Target: plasmid stabilization protein from Spirosoma, numbered sequentially along the chain shown: MTVNNWELLYSDNFLEELAAIQQYVSQFSSVRARKLTSGIMSFTVNKIPLNPHAYVEYTIMKTPDAIYRRALYKHDYAIVYKIQMDSLLFLDVYHTSRNKDV
Starting binder: a nanobody, also numbered sequentially rather than by an antibody scheme: QVQLQESGGGLVQAGGSLRLSCAASGRTSSLRIMGWFRQAPGKEREFVAAIFLLIGYTKYVDSVKGRFTISRDNSKNTVYLEMNSLKPEDTAVYYCGASSTYSFNADDESKYNYWGQGTQVTVSS

The predicted pose of the binder on its target:
């Protein structure tokens, strides 16, 4: 199943970081952790592919064609992805308080 | 390099329940997604459910949502398909598949590198 003709691919780093977030949140609520994980995945599936070029450039990985993007999920989680010819490659996810932009 | 062994199939009345298991052995650290497909006589194999092994994110075909639950136990390299409210149209051979990549196309059988031999589920009316 593709979304707006995009194949959605997830790097090992993206899923490892998402798993770390899930494990951290689960210390407080397993229900909230699953809901957060599902929400982030749904955002990568149902929102970002609608217009992947509408999100800001991820300037740490600047390129002439601005193919690395950074999207915010509910103000709290940054999602980094690469726009490829037929696919979106999700590379990283982190809580915005973790200052990954340094 | 990876072997998959299904179990738990059988004969059950409509409305009943079954739990399928798929145990992975061999070089299992490379696996990223495991899933269930099914093939009824005279039909093409169809996607049923998949799970992203690291985070537990699940996908289902619409016809089984709310009735089937996929889960995993990573310590045993095993995934499960809990099937409730079974219908005669669920009758099929159920195959376990495994993939070494994370893709939302987990419903695309061509993305799976390894397959089990299948387990028969028969739902009588």
């Amino acid at each position: 199943m593709t979304v707006n003709n995009w194949e959605l691919l997830y790097s090992d780093n993206f899923l490892e970081e998402l798993a770390a977030i899930q494990q951290y949140v689960s210390q407080f609520s397993s229900v909230r952790a699953r809901k957060l994980t599902s929400g982030i995945m749904s955002f990568t599936v149902n929102k970002i592919p609608l217009n992947p070029h509408a999100y800001v450039e991820y300037t740490i990985m600047k390129t002439p064609d601005a193919i690395y993007r950074r999207a915010l999920y509910k103000h709290d989680y940054a999602i980094v992805y690469k726009i490829q010819m037929d696919s979106l490659l999700f590379l990283d996810v982190y809580h915005t308080s973790r200052n990954k932009d340094v | 390099q990876v072997q998959l062994q299904e179990s738990g199939g059988g004969l059950v009345q409509a409305g009943g329940s079954l739990r399928l298991s798929c145990a992975a052995s061999g070089r299992t650290s490379s696996l990223r997604i495991m899933g269930w497909f099914r093939q009824a006589p005279g039909k093409e194999r169809e996607f049923v459910a998949a799970i992203f092994l690291l985070i537990g994110y699940t996908k289902y075909v619409d016809s089984v949502k709310g009735r089937f639950t996929i889960s995993r136990d990573n310590s045993k390299n095993t995934v499960y398909l809990e099937m409730n409210s079974l219908k005669p149209e669920d009758t099929a051979v159920y195959y376990c598949g495994a993939s070494s990549t994370y893709s939302f196309n987990a419903d695309d059988e061509s993305k799976y590198n390894y397959w089990g031999q299948g387990t028969q589920v028969t739902v009588s009316s």

Every structure and every outcome here comes from a structure prediction model; nothing has been measured in an assay.

## Mutant 1: Y102F

The Y102F swap may render the binder far less potent at binding the target than the reference, meaning the best design so far, which here is the starting nanobody. That is a prediction, and the reference stays.

Tyr102 sits in CDR3. Its backbone hydrogen-bonds with the backbone of the target's Tyr10, and its side chain rests against the target's Tyr10 and Leu15. With Phe102 the model finds no placement it trusts. The swap removes only a hydroxyl, so a likely reason is that this position needs some polarity as well as an aromatic ring, though the listed contacts do not show what the hydroxyl does.

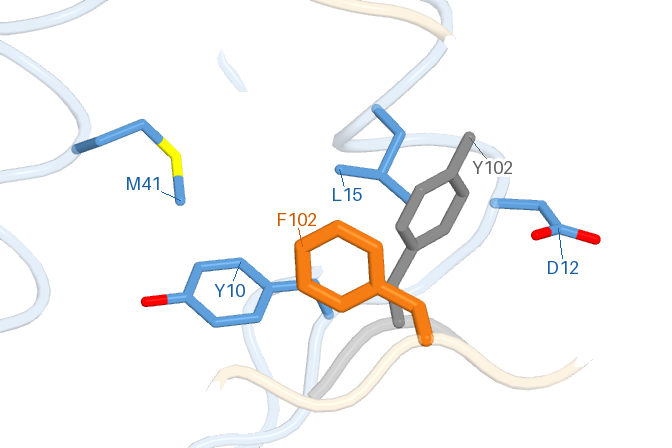
Close-up of Y102F, with the old side chain in gray, the new one in orange and the target's Tyr10, Asp12, Leu15 and Met41 in blue. In every panel, a dashed line is a polar contact in that particular model; the text follows the consensus of the predictions, so the two can differ.

## Mutant 2: F52D + L54Y + Y102R + K111V

F52D + L54Y + Y102R + K111V: predicted affinity for the target worsens by a wide margin, and the reference is unchanged.

In the reference, CDR2 residues Phe52 and Leu54 lie against the target's helices, Phe52 on Leu15 and Met41, Leu54 on Leu15, Glu16 and Ala19. In CDR3, Tyr102 meets Tyr10 and Leu15, while Lys111 forms a salt bridge with the target's Glu7. None of the four replacements gets a reliable position. Asp52 would put a charge beside nonpolar side chains, and Val111 cannot pair with Glu7; either could plausibly hurt, but four swaps made together cannot be told apart.

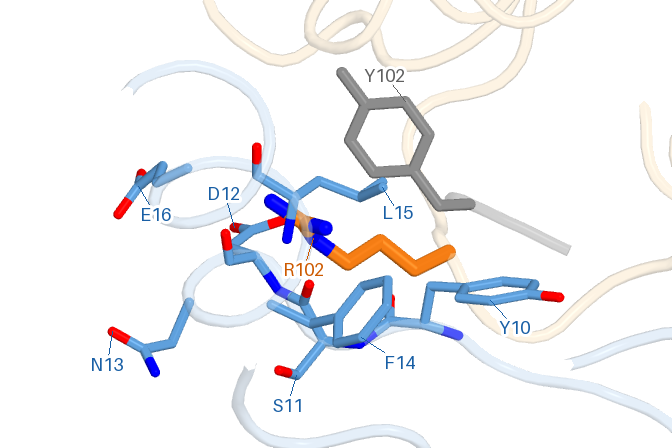
Close-up of Y102R, laid onto the earlier design's pose, with the target's Tyr10, Asp12, Leu15 and Glu16 among the residues drawn.

## Mutant 3: N105T

Following N105T, the binder–target complex shows essentially unchanged predicted binding. The swap is not adopted, so the reference remains the starting design.

Asn105, in CDR3, only grazes the target's Glu7 and Leu8. Thr105, also small and polar, makes no lasting contact at all. Where a side chain contributes so little, losing it probably costs little.

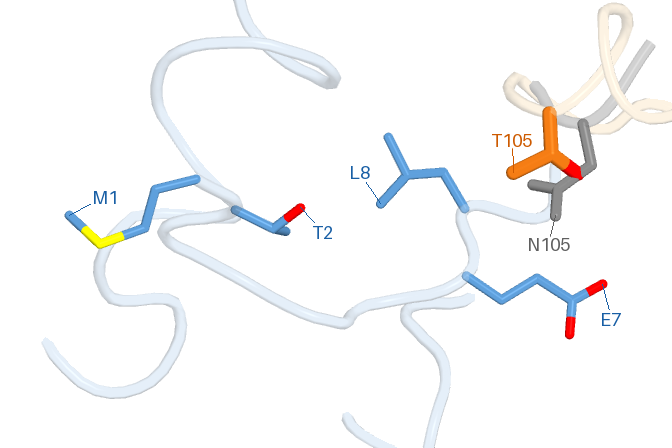
Close-up of N105T, with the target's Glu7 and Leu8 among the residues drawn.

## Mutant 4: F52Y

The predicted grip of the F52Y mutant on the target loosens greatly, and the reference is kept.

Phe52, in CDR2, presses its ring against the target's Leu15 and Met41. Tyr52 keeps the ring and adds a hydroxyl, yet the model cannot settle on a pose for it. The likely reason is that the added polar group is unwelcome beside two nonpolar side chains.

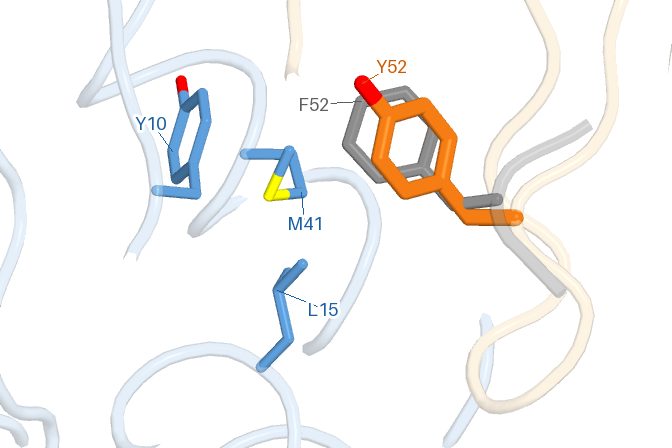
Close-up of F52Y, with the target's Tyr10, Leu15 and Met41.

## Mutant 5: F104A

The F104A swap may render the binder more potent at binding the target than the reference, a plain gain in the prediction. It is carried forward, so the reference now has Ala104.

Phe104, in CDR3, shares a backbone-to-backbone hydrogen bond with the target's Leu8 and rests on Leu8 and Val45. Ala104 keeps that hydrogen bond and the contact with Leu8, gives up Val45 and touches Tyr10 instead. A small side chain may simply fit better here, since the backbone pairing does not depend on the large ring.

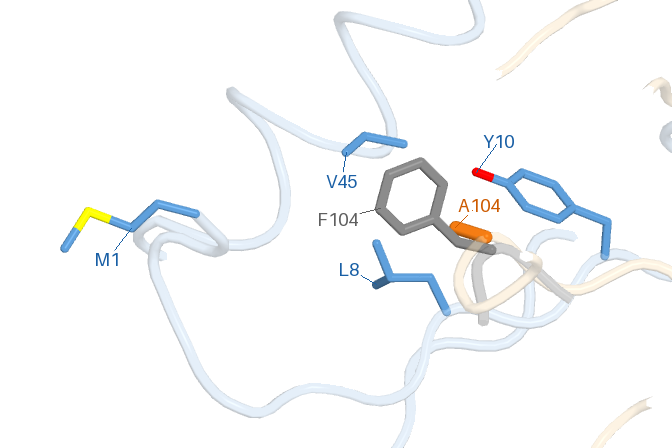
Close-up of F104A, with the target's Leu8, Tyr10 and Val45 among the residues drawn.

## Mutant 6: S103I

S103I: predicted affinity for the target worsens sharply. The reference, with Ala104, stands.

Ser103 lies between Tyr102 and Ala104 in CDR3, and its side chain hydrogen-bonds to the backbone of the target's Leu8. Ile103 cannot make that bond; it leans on the target's Leu9 instead. The new nonpolar contact apparently does not repay the lost hydrogen bond in this background.

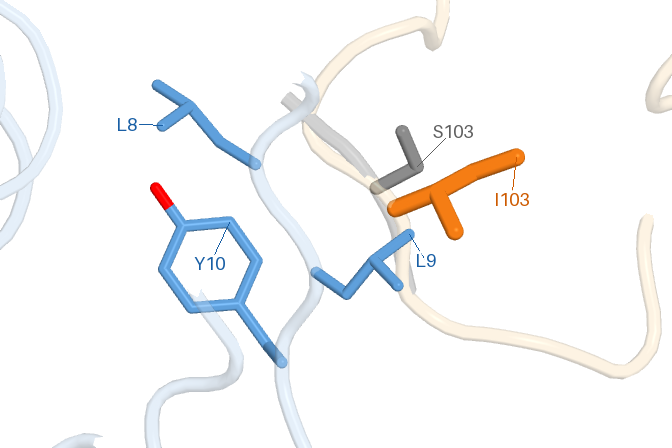
Close-up of S103I, with the target's Leu8, Leu9 and Tyr10.

## Mutant 7: F52N

Following F52N, the complex shows severely impaired predicted binding, and the reference does not change.

In the current reference, Phe52 touches the target's Tyr10 as well as Leu15 and Met41. Asn52 is smaller, polar and without a ring, and no dependable pose emerges for it. As with F52Y, polarity at this nonpolar contact is the probable problem, here with the loss of the ring added.

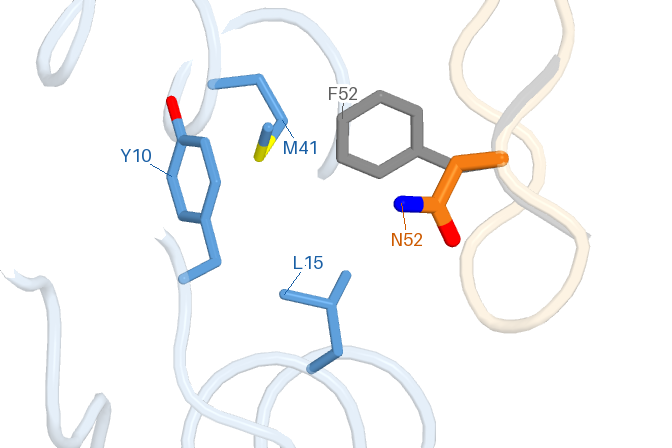
Close-up of F52N, laid onto the earlier design's pose, with the target's Tyr10, Leu15 and Met41.

## Mutant 8: Y102I

The predicted grip of the Y102I mutant on the target loosens greatly. Tyr102 stays in the reference.

Ile102 still rests against the target's Tyr10 and Leu15, but the backbone hydrogen bond with Tyr10 is gone. Neighbors in CDR2 suffer too: Phe52 loses Tyr10, Leu54 loses Ala19 and Ile55 loses Leu15. Ile is nonpolar but has neither ring nor hydroxyl, which suggests that filling the space is not enough here.

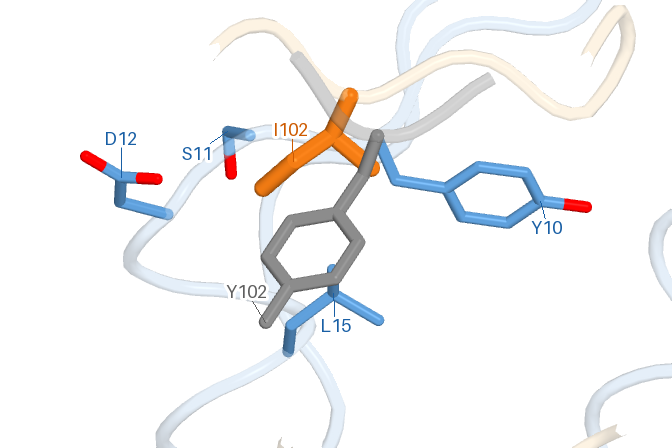
Close-up of Y102I, with the target's Tyr10, Ser11, Asp12 and Leu15.

## Mutant 9: I55L

The I55L swap may render the binder far less potent at binding the target than the reference, according to the model. It is not carried forward.

Ile55, in CDR2, nestles among the target's Leu15, Leu18, Ala19 and Met41, and its backbone hydrogen-bonds to Gln22. Leu55 keeps Leu18, Ala19 and Met41 but loses Leu15 and the hydrogen bond. Elsewhere, Leu54 lets go of Ala19, and Ser103 loses its hydrogen bond to Leu8. Leu and Ile are equally large and nonpolar, so the difference probably lies in side-chain shape.

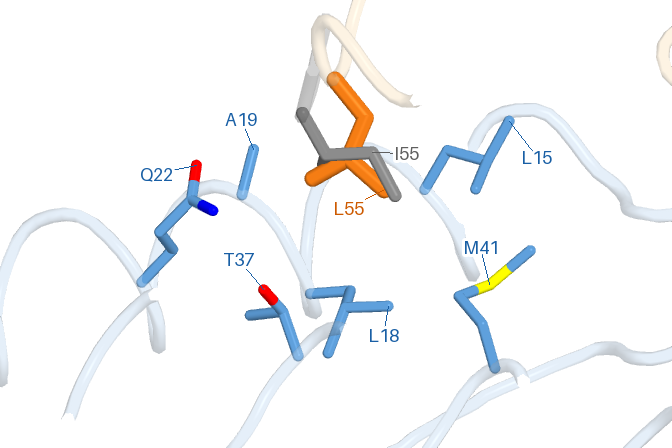
Close-up of I55L, with the target's Leu15, Leu18, Ala19, Gln22 and Met41 among the residues drawn.

## Mutant 10: Y57S

Y57S: predicted affinity for the target worsens by a large amount, leaving the reference as it was.

Tyr57, in CDR2, covers the target's Met41 with its ring. Ser57 is too small to offer a comparable surface, and the model assigns it no trustworthy pose. Loss of the broad aromatic contact is the likely cause.

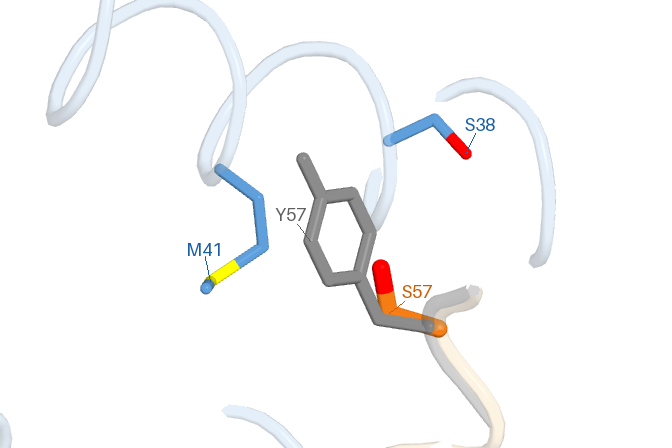
Close-up of Y57S, laid onto the earlier design's pose, with the target's Ser38 and Met41.

## Mutant 11: R32H + L54Y + Y102V + A104I

Following R32H + L54Y + Y102V + A104I, the complex shows badly impaired predicted binding. None of the four swaps enters the reference.

Arg32, in CDR1, forms a salt bridge with the target's Asp12. Leu54 contacts Leu15, Glu16 and Ala19; Tyr102 contacts Tyr10 and Leu15; Ala104 pairs its backbone with Leu8 and touches Leu8 and Tyr10. All four new side chains lack a confident placement. His is a less dependable positive charge than Arg, which may weaken the pairing with Asp12, but this mutant cannot show which swap matters most.

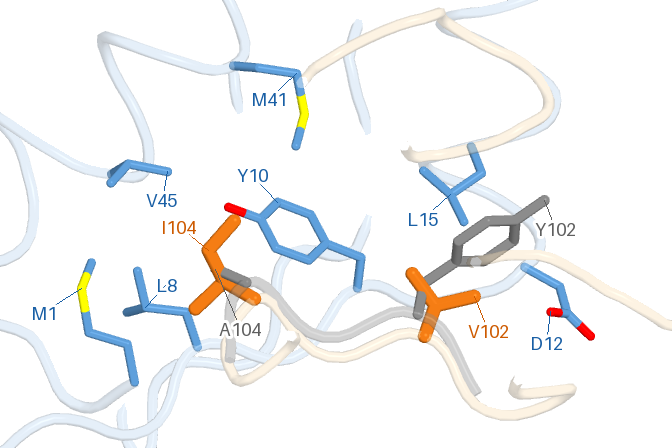
Close-up of Y102V and A104I, with the target's Leu8, Tyr10, Leu15 and Val45 among the residues drawn.

## Mutant 12: L54Y

The predicted grip of the L54Y mutant on the target loosens greatly, with this swap now tested alone. The reference keeps Leu54.

Leu54 fits against the target's Leu15, Glu16 and Ala19. Tyr54 is bulkier and carries a hydroxyl, and the model does not place it with confidence. Its extra size probably suits this spot poorly. The result shows that L54Y is harmful by itself in the prediction, without clearing its former companions.

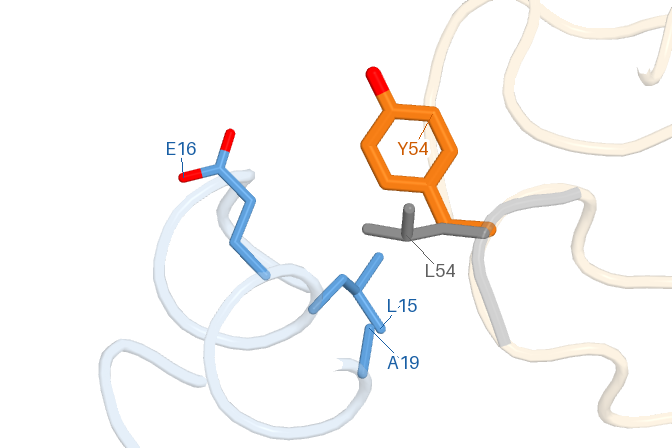
Close-up of L54Y, with the target's Leu15, Glu16 and Ala19.

## Mutant 13: A106T

The A106T swap may render the binder more potent at binding the target than the reference, again a plain predicted gain. It is carried forward, and the reference now has Ala104 and Thr106.

Residue 106, in CDR3, has no lasting contact with the target before or after the swap. The changes are nearby: Tyr57 adds a contact with Ser38, and the side chain of Asn105 now hydrogen-bonds to the backbone of Leu8, while Phe52 loses Tyr10. Any benefit is therefore probably indirect, and the contacts do not show how Thr106 brings it about.

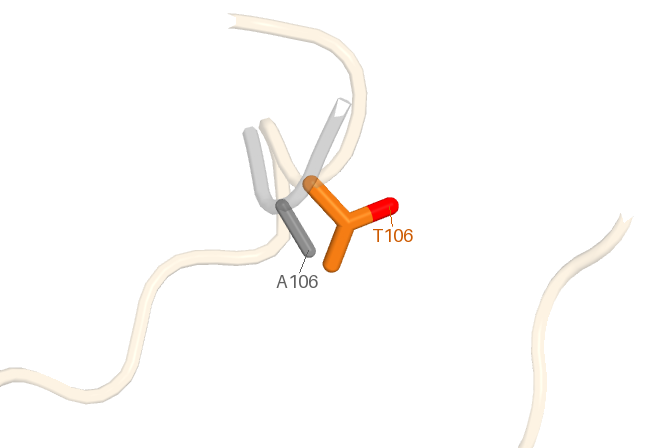
Close-up of A106T, where no target residue is close enough to be drawn.

## Mutant 14: L54V + I55F + N105V + K111Y

L54V + I55F + N105V + K111Y: predicted affinity for the target worsens greatly, and the reference holds.

Leu54 and Ile55 supply nonpolar contacts to the target's helices, Asn105 hydrogen-bonds to the backbone of Leu8, and Lys111 pairs with Glu7. The model is sure of none of the replacements. Val105 cannot make a side-chain hydrogen bond and Tyr111 carries no positive charge, so lost polar pairing is a plausible contributor. The swaps are not separated, however.

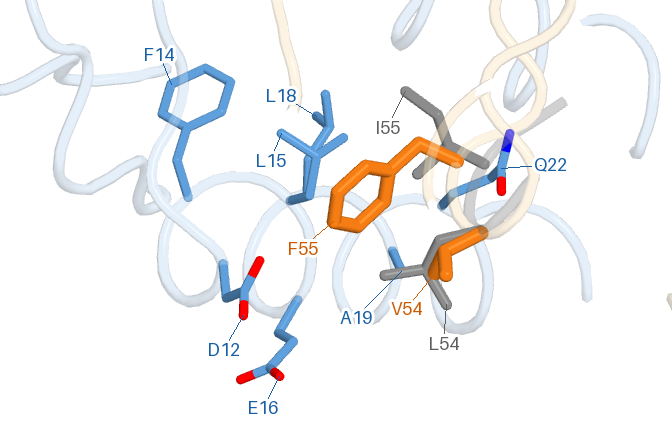
Close-up of I55F and L54V, laid onto the earlier design's pose, with the target's Leu15, Glu16, Leu18, Ala19 and Gln22 among the residues drawn.

## Mutant 15: I55F + Y57E + S103F + A104G

Following I55F + Y57E + S103F + A104G, the complex shows strongly impaired predicted binding. The reference is retained.

Ile55 and Tyr57 cover the target's helices, with Tyr57 on Ser38 and Met41. Ser103 hydrogen-bonds to the backbone of Leu8, and Ala104 pairs with Leu8 through its own backbone. The model cannot place any of the four new residues reliably. Glu57 swaps an aromatic ring for a negative charge beside Met41, a likely mismatch, but its share of the loss is unknown.

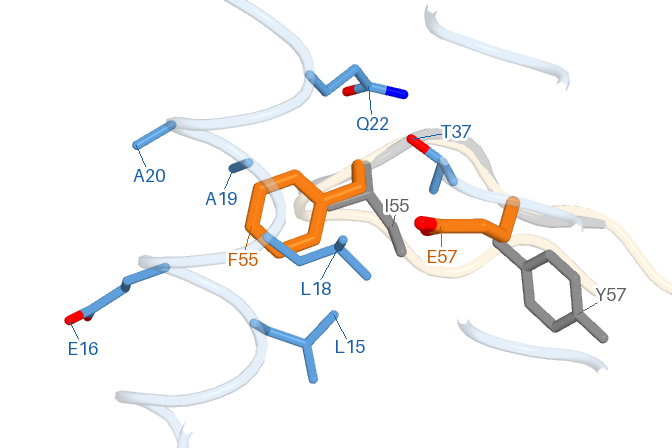
Close-up of I55F and Y57E, laid onto the earlier design's pose, with the target's Leu15, Leu18, Ala19 and Gln22 among the residues drawn.

## Mutant 16: Y102V

The predicted grip of the Y102V mutant on the target loosens, a plain loss rather than a large one. Tyr102 remains in the reference.

Val102 keeps the backbone hydrogen bond with the target's Tyr10 and still touches Tyr10 and Leu15. The damage appears next door, where Phe52 loses Leu15 and Leu54 loses Glu16 and Ala19. The smaller side chain, with no ring or hydroxyl, probably supports this region less well.

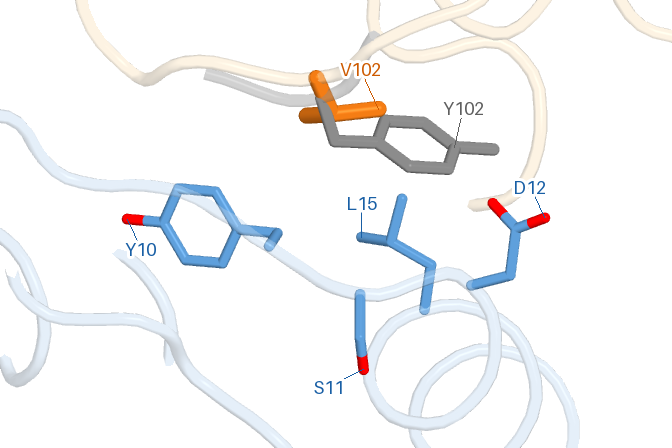
Close-up of Y102V, with the target's Tyr10, Ser11, Asp12 and Leu15.

## Mutant 17: Y57W + S99I + S103I + N105Q

The Y57W + S99I + S103I + N105Q mutant may be more potent at binding the target than the reference, a plain predicted improvement. All four swaps are carried forward.

Trp57 keeps Tyr57's contacts with the target's Ser38 and Met41. Ile99, in CDR3, touches nothing lastingly, just like Ser99. Ile103 trades a hydrogen bond to Leu8 for contacts with Glu7 and Leu9, while Gln105 hydrogen-bonds to the backbone of both Trp6 and Leu8. Tyr102 gains Asp12, but Phe52 loses Leu15 and Ile55 loses Leu18.

S103I alone does badly in an earlier background. Here, the longer Gln105 may make up for the hydrogen bond that Ser103 gives away. That is an inference, and the gain belongs to the group.

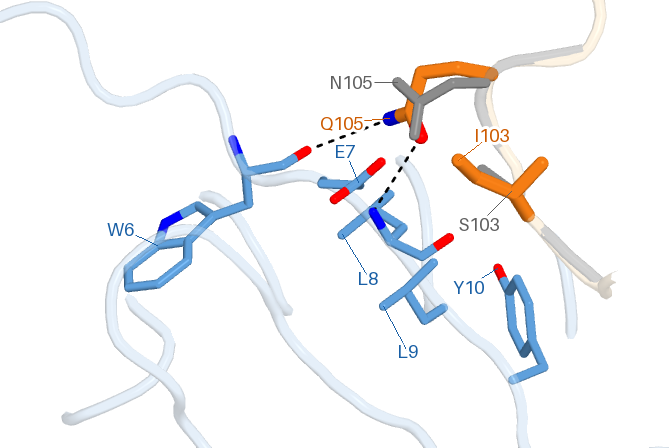
Close-up of S103I and N105Q, with the target's Trp6, Glu7, Leu8, Leu9 and Tyr10.

## The final design

The last mutant is the best design overall, and its predicted binding is far better than that of the starting nanobody. It combines F104A, A106T, Y57W, S99I, S103I and N105Q.

Final binder: QVQLQESGGGLVQAGGSLRLSCAASGRTSSLRIMGWFRQAPGKEREFVAAIFLLIGWTKYVDSVKGRFTISRDNSKNTVYLEMNSLKPEDTAVYYCGAISTYIAQTDDESKYNYWGQGTQVTVSS

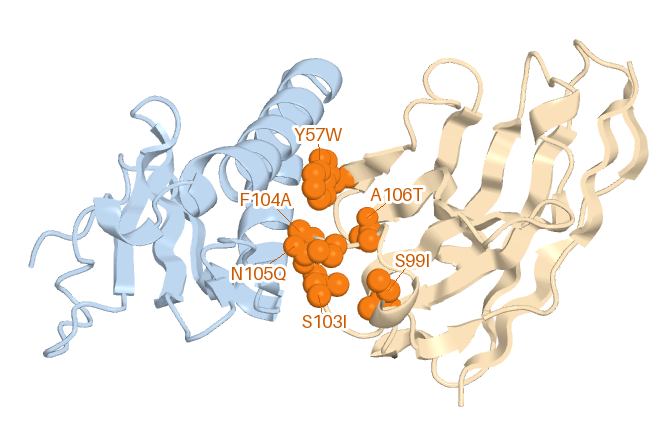
The whole final complex, with the target in pale blue, the binder in pale orange and the side chains that differ from the start as orange spheres.

## What this target wants from a binder

The predictions favor a nonpolar CDR2 surface against the target's helices. Position 52 wants Phe: Tyr and Asn each fail alone, so polarity is best avoided. Position 54 favors Leu over the bulkier Tyr, and position 55 favors Ile even over Leu. Position 57 seems to want a broad aromatic ring; Ser does poorly, while Trp appears only within a successful group.

In CDR3, Tyr102 is the residue to protect. Phe, Ile and Val all weaken predicted binding, so neither a ring nor nonpolar bulk alone replaces it. Position 104 favors small Ala over Phe, with its backbone still paired to Leu8. Position 105 favors a side chain that can hydrogen-bond to the target's backbone, with Gln promising but untested alone. Position 103 depends on context: Ile hurts by itself, yet belongs to the best combination. Thr106 helps without touching the target, for reasons that remain unclear.

The predictions also favor keeping positive charges opposite the target's acids, Arg32 for Asp12 and Lys111 for Glu7. Replacements there are tried only in groups, so their individual importance is still open.